The target is a PRC-barrel domain containing protein from Streptomyces.

Target sequence: MADDLWSYSPTCGHRSGMDLAGWSVMATDGFVGRVDEHSEEAGDAHLVLDAGAWIFGRLLIPASAVVRCEPEERTIRLGLSRGQVEDAPQHLTETDRADRQYREDVAAYFVAAARARRSAAS

Starting binder sequence: SRRALERLFEAQLRAMSEKQRRYFVEQVRANSREYVIRRVMKKEGFSRAAAEEMVDIIEEYVRRQ

The predicted pose of the binder on its target:
């Protein structure tokens, strides 16, 4: 289950080897930032979003939150609203243990957000 | 130089919205000086010495808010 969170959906259009750095990131209701870093490592696929507060506002977005990759527009589309992205845990890591805790907090948040989306749709 | 760091900081402040500036100030206040230094080092690629000088500038600004 946690590994499924950290994997791109087979239907989102991500292909191994894409360089996503600098791509725009769109929530369902608008622009939320740009890709700062990303990984496609098995079991750990994610984006790091630069949300515009300079040295703060970095968000870790698990790859499963991506609903579409649009290479011609250099755009990543998320299945979340801007508000949901803004409420996600901020990256405040000072140690490897704190980084691990942050990733757990992110996982819990995005699992909860996915459940809420499914409930609203039914 | 100190002046170059001041110009960089001023440019970052201008690029932020009012909501983002408030969040920035809150984050500086809520975190240790060491954490903020590390964030500057990572974001800008600065040496520790340059990041410490930038954080001095940041702290002066935040104190006035």
């Amino acid at each position: 289950m946690a590994d499924d969170l950290w994997s791109y959906s087979p239907t989102c259009g991500h292909r191994s080897g894409m360089d996503l750095a600098g791509w725009s990131v769109m929530a369902t209701d608008g622009f939320v930032g740009r890709v700062d870093e990303h990984s496609e490592e098995a079991g750990d696929a994610h984006l790091v979003l630069d949300a515009g507060a300079w040295i703060f506002g970095r968000l870790l977005i698990p790859a499963s939150a991506v609903v579409r990759c649009e290479p011609e527009e250099r755009t990543i589309r998320l299945g979340l609203s801007r508000g949901q992205v803004e409420d996600a845990p901020q990256h405040l890591t000072e140690t490897d243990r704190a980084d691990r805790q942050y990733r757990e907090d992110v996982a819990a948040y995005f699992v909860a957000a996915a459940r809420a989306r499914r409930s609203a749709a039914s | 130089s100190r002046r170059a760091l001041e110009r960089l900081f001023e440019a970052q402040l201008r690029a932020m919205s009012e909501k983002q500036r408030r969040y920035f100030v809150e984050q500086v206040r809520a975190n240790s000086r060491e954490y903020v230094i590390r964030r500057v080092m990572k974001k800008e690629g600065f040496s520790r010495a340059a990041a410490e000088e930038m954080v001095d500038i940041i702290e002066e600004y935040v104190r006035r808010q």

All structures and binding effects described here come from computation rather than measurement.

## Mutant 1: Q12→E

Binder Q12, in helix 1, rests against target W54. What does Q12→E do?

Prediction: The mutant comes out level with the starting binder, which remains the working design. Glutamate keeps the W54 contact, probably because it shares glutamine's shape.

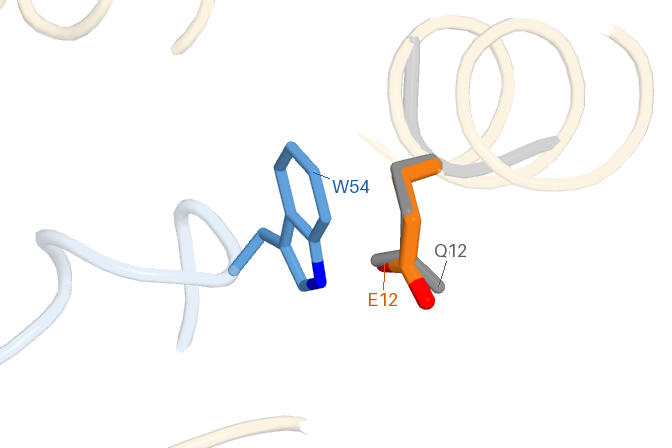
Q12→E beside target W54, with the old side chain gray, the new one orange and target residues blue. The close-ups each come from a single predicted structure, whose polar contacts are dashed; the text goes by what most predictions agree on, which may be fewer bonds.

## Mutant 2: Y35→E

In helix 3, binder Y35 touches target F56, T93 and E94 and hydrogen-bonds to the H91 backbone. How does Y35→E fare?

Prediction: Modelled binding is about unchanged, and tyrosine stays. The mutant cannot be placed reliably, so whether those contacts are dispensable is uncertain.

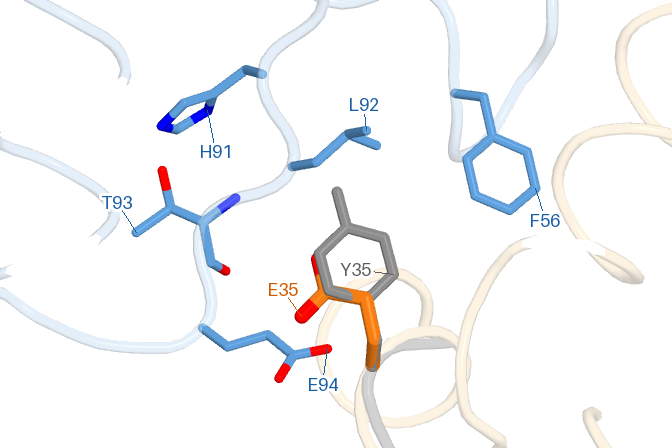
Y35→E overlaid on the earlier pose, with target F56 and H91 through E94.

## Mutant 3: Q27→M and K42→R

Binder Q27 in helix 2 meets target F56, while binder K42 in helix 3 lies near the like-charged target R58. What follows from Q27→M with K42→R?

Prediction: The pair makes no clear difference and is not kept. Its pose is uncertain, and neither substitution can be judged alone.

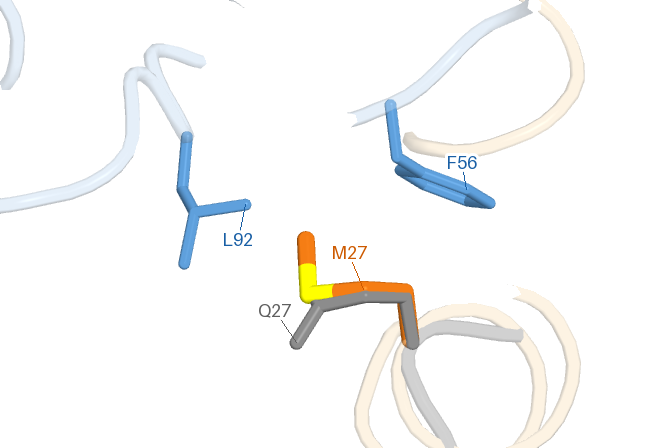
Q27→M overlaid on the earlier pose, with target F56 and L92.

## Mutant 4: V36→W

Binder V36, in helix 3, only grazes target I55 and F56. What happens with V36→W?

Prediction: It comes out behind, so valine stays. No dependable pose emerges, but tryptophan may be too bulky for this spot.

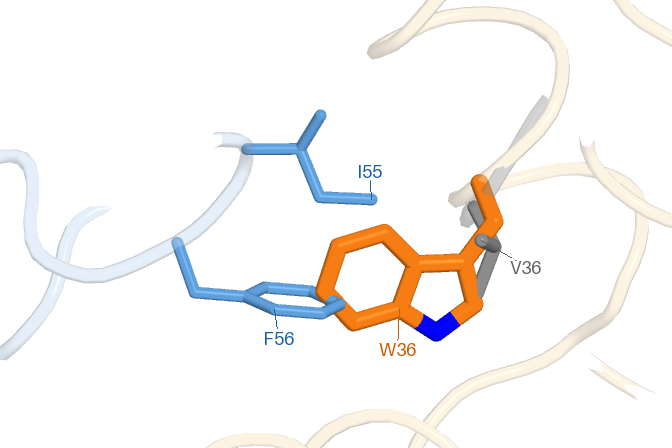
V36→W overlaid on the earlier pose, with target I55 and F56.

## Mutant 5: Q27→F

Binder Q27 lies against target F56. What is the effect of Q27→F?

Prediction: The mutant comes out ahead and becomes the working design. F27 reaches both target I55 and F56, and its ring probably suits this nonpolar patch better than an amide. Nearby, binder M16 shifts from target A53 to W54 and F56, and binder Q20 gains contact with F56 while V28 and Y35 lose it.

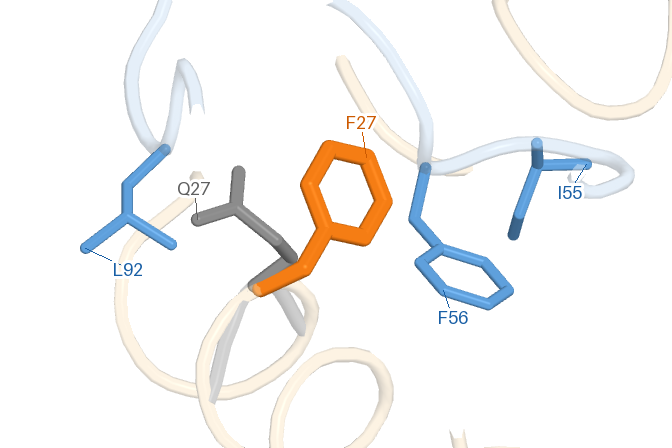
Q27→F with target I55, F56 and L92, the old binder overlaid on the new pose.

## Mutant 6: K43→R

Binder K43, in helix 3, forms a salt bridge with target D50 and leans on W54 and I55. How does K43→R compare?

Prediction: It ties with the working design, and lysine stays. Arginine preserves those contacts and adds a hydrogen bond to the target W54 backbone. Either long, positive side chain appears to serve.

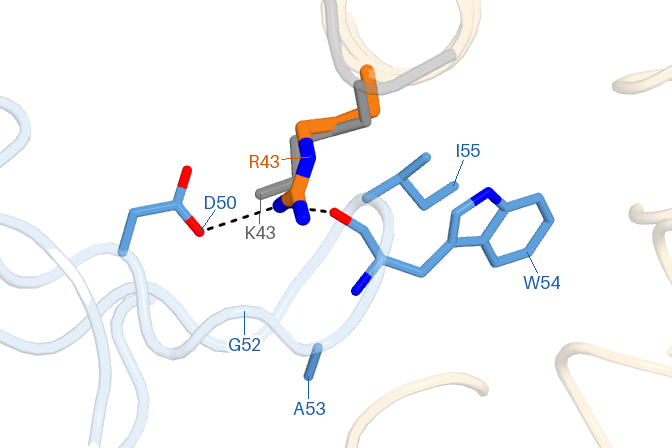
K43→R with target D50, W54 and I55.

## Mutant 7: E44→Q

Binder E44, also in helix 3, hydrogen-bonds to target W54. What does E44→Q change?

Prediction: Computed binding hardly moves, and glutamate is retained. Q44 only brushes W54, suggesting that the hydrogen bond contributes little.

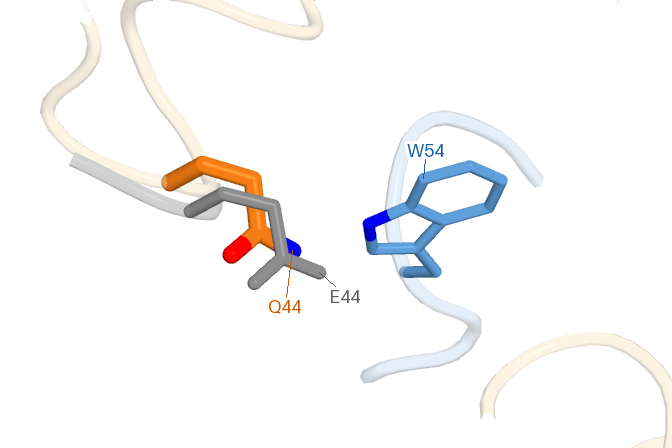
E44→Q beside target W54.

## Mutant 8: M16→D and K43→M

Binder M16, in a loop, touches target W54 and F56, and binder K43 pairs with target D50 beside W54 and I55. What comes of M16→D with K43→M?

Prediction: The mutant falls far behind and is dropped. Its pose is unreliable. Putting a charge beside aromatic rings could be costly, as could removing the salt bridge, but the two effects cannot be separated.

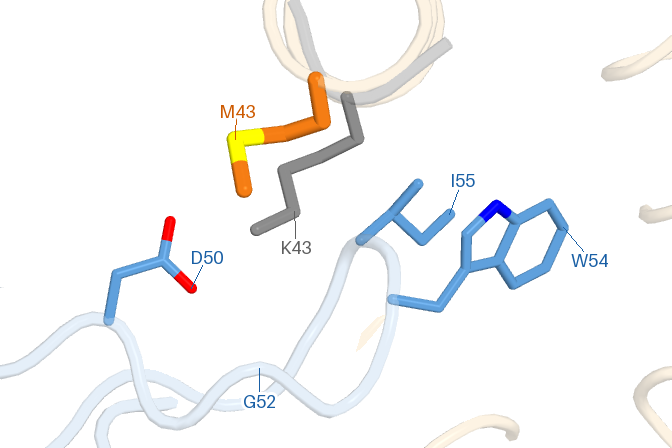
K43→M overlaid on the earlier pose, with target D50, W54 and I55.

## Mutant 9: I58→F

In helix 4, binder I58 sits against target W54. How does I58→F perform?

Prediction: It is expected to impair binding, so isoleucine stays. F58 touches target W54 and I55, but binder F24 loses I55 and binder Q20 loses target F56. The larger ring may displace its neighbours.

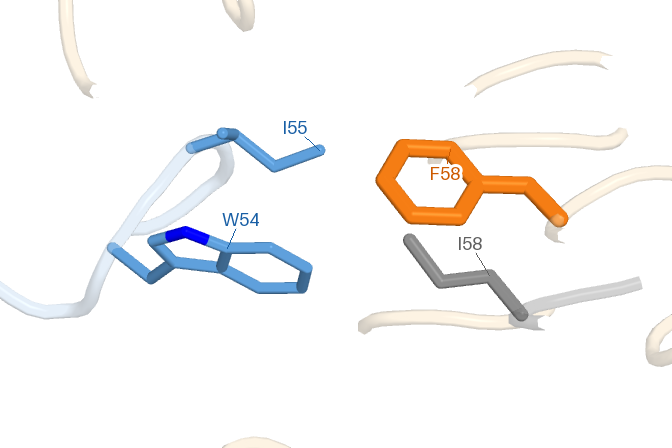
I58→F with target W54 and I55.

## Mutant 10: M54→D

Binder M54, in helix 4, has no consistent target contact in the working design. What does M54→D do?

Prediction: It comes out far behind and is discarded, with no trustworthy pose. Lost contacts cannot explain this. Aspartate may destabilize the binder's helices or bring charge too near target W54.

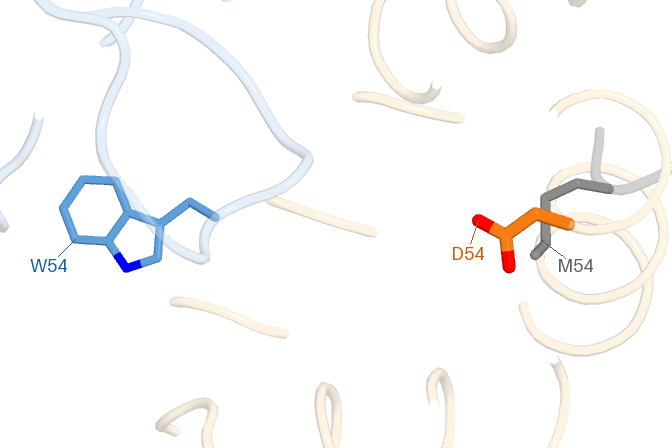
Binder M54→D with target W54.

## Mutant 11: Q12→M and N31→R

Binder Q12 touches target W54. The binder's loop residue N31 hydrogen-bonds to the backbone of target L92 and E94 and contacts T93. How do Q12→M and N31→R fare together?

Prediction: They are expected to impair binding and are not kept. The pose is uncertain. Arginine may be unable to reproduce asparagine's short-range hydrogen bonds, though Q12→M could also be responsible.

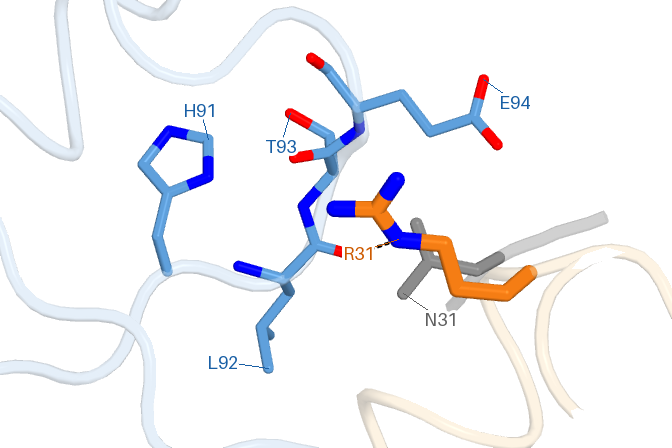
N31→R with target H91 through E94.

## Mutant 12: Q20→E

Binder Q20, in helix 2, rests on target F56. What happens with Q20→E?

Prediction: The two designs come out about even, and glutamine stays. E20 still meets F56, so this contact seems to tolerate a negative charge.

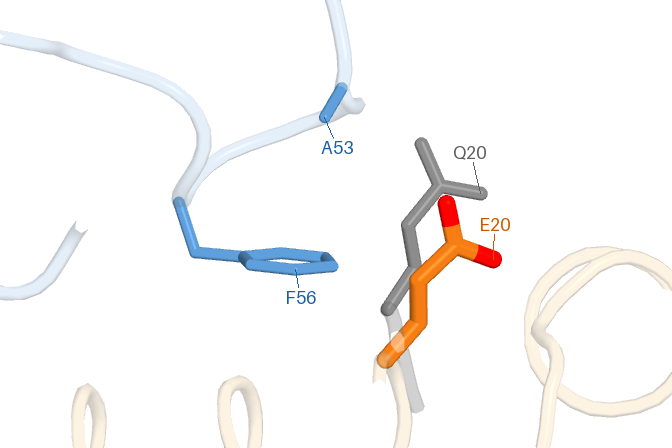
Q20→E with target A53 and F56.

## Mutant 13: F9→A and A30→N

Binder F9 in helix 1 lies against target W54, and binder A30 in helix 2 skims target T93. What is the effect of F9→A with A30→N?

Prediction: The pair is expected to improve binding, and both enter the working design. A9 and N30 make only glancing contact with W54 and T93, respectively, and binder Q20 loses target F56. These contacts do not explain the gain, and neither substitution can be credited alone.

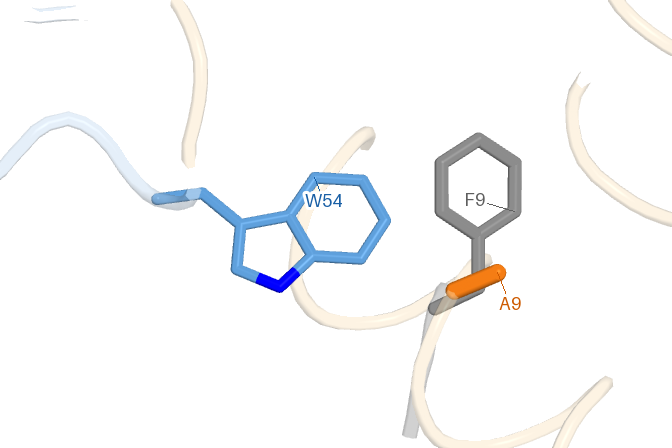
F9→A beside target W54.

## Mutant 14: Q12→R and E26→D

Binder Q12 meets target W54, and binder E26, in helix 2, meets target L92. What follows from Q12→R with E26→D?

Prediction: This mutant comes out behind and is set aside. R12 keeps W54, and binder K19 gains a salt bridge to target D87, but binder D26 and F27 both lack steady contact with L92. Aspartate may be too short, although R12 could share the blame.

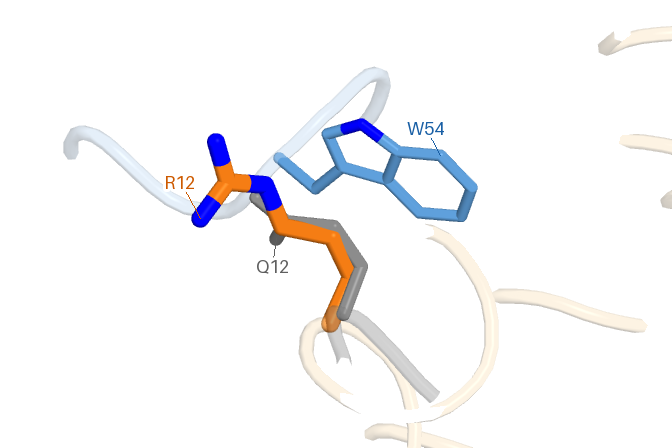
Q12→R beside target W54.

## Mutant 15: Q12→K and I58→A

Binder Q12 and I58 both touch target W54. How does Q12→K with I58→A compare?

Prediction: Modelled binding stays about the same, and neither is adopted. K12 holds on to W54, while A58 has no lasting target contact. Binder K42 gains a salt bridge to target D50, and binder F27 loses target L92. The I58 contact may be dispensable, or gains may offset losses.

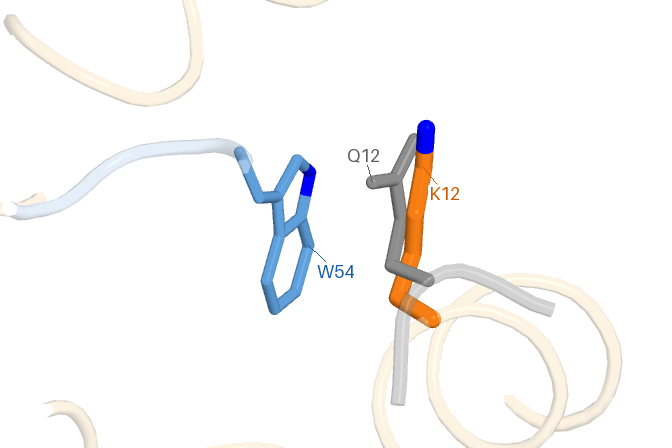
Q12→K beside target W54.

## Mutant 16: E26→Y

Binder E26 rests against target L92. What does E26→Y do?

Prediction: It comes out far ahead and joins the working design. Y26 contacts L92, while binder F27 gives up that contact. A broad aromatic face probably covers leucine better than a charged carboxylate can.

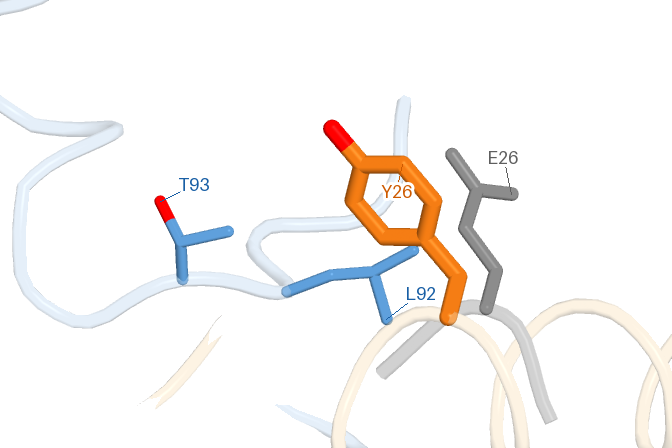
E26→Y with target L92 and T93.

## Mutant 17: F27→Y

Binder F27 lies against target I55 and F56. What happens when F27→Y adds a hydroxyl?

Prediction: The substitution is expected to impair binding, so phenylalanine stays. Y27 keeps both contacts, reaches target L92 and hydrogen-bonds to the I55 backbone, but binder R39 loses its packing against I55. The hydroxyl may crowd R39 or cost more to bury than its bond repays.

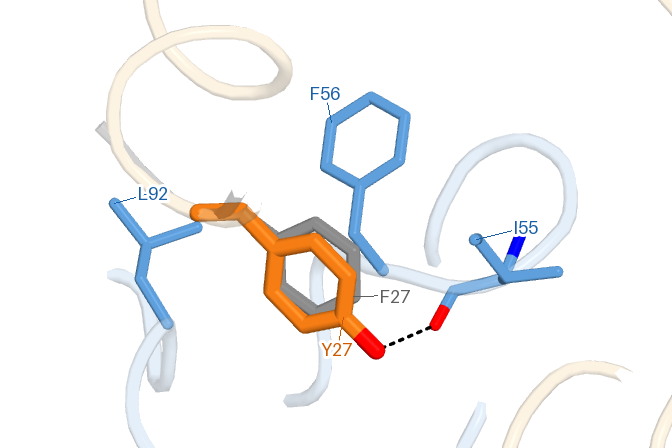
F27→Y with target I55, F56 and L92.

## Mutant 18: R39→A

Binder R39, in helix 3, forms a salt bridge with target D50, hydrogen-bonds to the I55 backbone and touches I55 and the like-charged R58. How does R39→A fare?

Prediction: It falls far behind, and arginine is retained. A39 scarcely reaches I55, and binder K43 also loses its hold on target D50 and its hydrogen bond to the W54 backbone. R39 seems to organize a polar network worth more than any repulsion from R58.

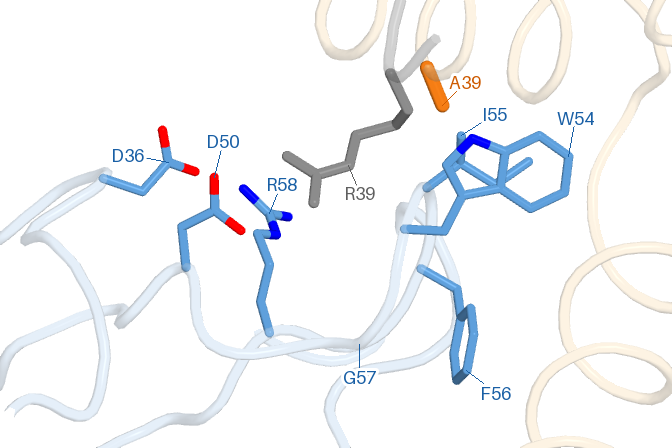
R39→A with target D50, W54, I55 and R58.

## Mutant 19: K43→R

Binder K43 now touches target D50, W54 and I55, with a salt bridge to D50 and a hydrogen bond to the W54 backbone. What does K43→R do in this setting?

Prediction: It again comes out level, and lysine stays. Arginine makes the same salt bridge and hydrogen bond and still contacts W54 and I55, which likely explains the tie.

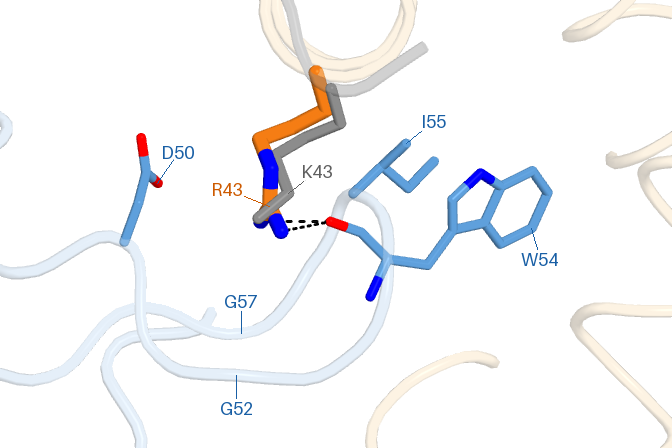
K43→R with target D50, W54 and I55.

## The final design

Mutant 16 is the best design overall, carrying F9→A, E26→Y, Q27→F and A30→N. It comes out far ahead of the starting binder in the prediction, with a confidently modelled interface.

Final binder sequence: SRRALERLAEAQLRAMSEKQRRYFVYFVRNNSREYVIRRVMKKEGFSRAAAEEMVDIIEEYVRRQ

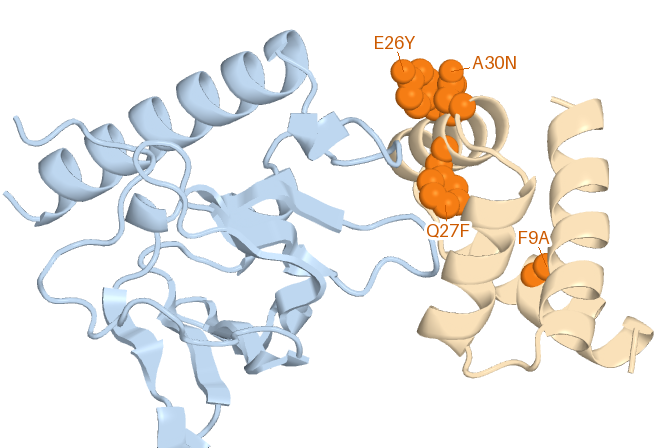
The final complex, with the target pale blue, the binder pale orange and side chains that differ from the start as orange spheres.

## What does this target want from a binder?

The predictions favor nonpolar cover for the target's W54, I55 and F56 loop, supplied by binder M16, F24, F27, V40, M54 and I58. At binder position 27, phenylalanine does better than glutamine or tyrosine. Target L92 favors an aromatic partner at binder position 26, with Y23 alongside.

Among polar contacts, the predictions favor arginine at binder position 39 and lysine or arginine at 43, which engage target D50 and the loop backbone. Binder N31 hydrogen-bonds to the backbone of target L92 and E94, though its value is not isolated. Binder positions 12, 20 and 44 accept either glutamine or glutamate.

The predictions argue against large rings at binder positions 36 and 58, aspartate at 54, alanine at 39, and the combination of M16→D with K43→M. An added contact or hydrogen bond is no guarantee of better predicted binding, especially when a neighbour loses one.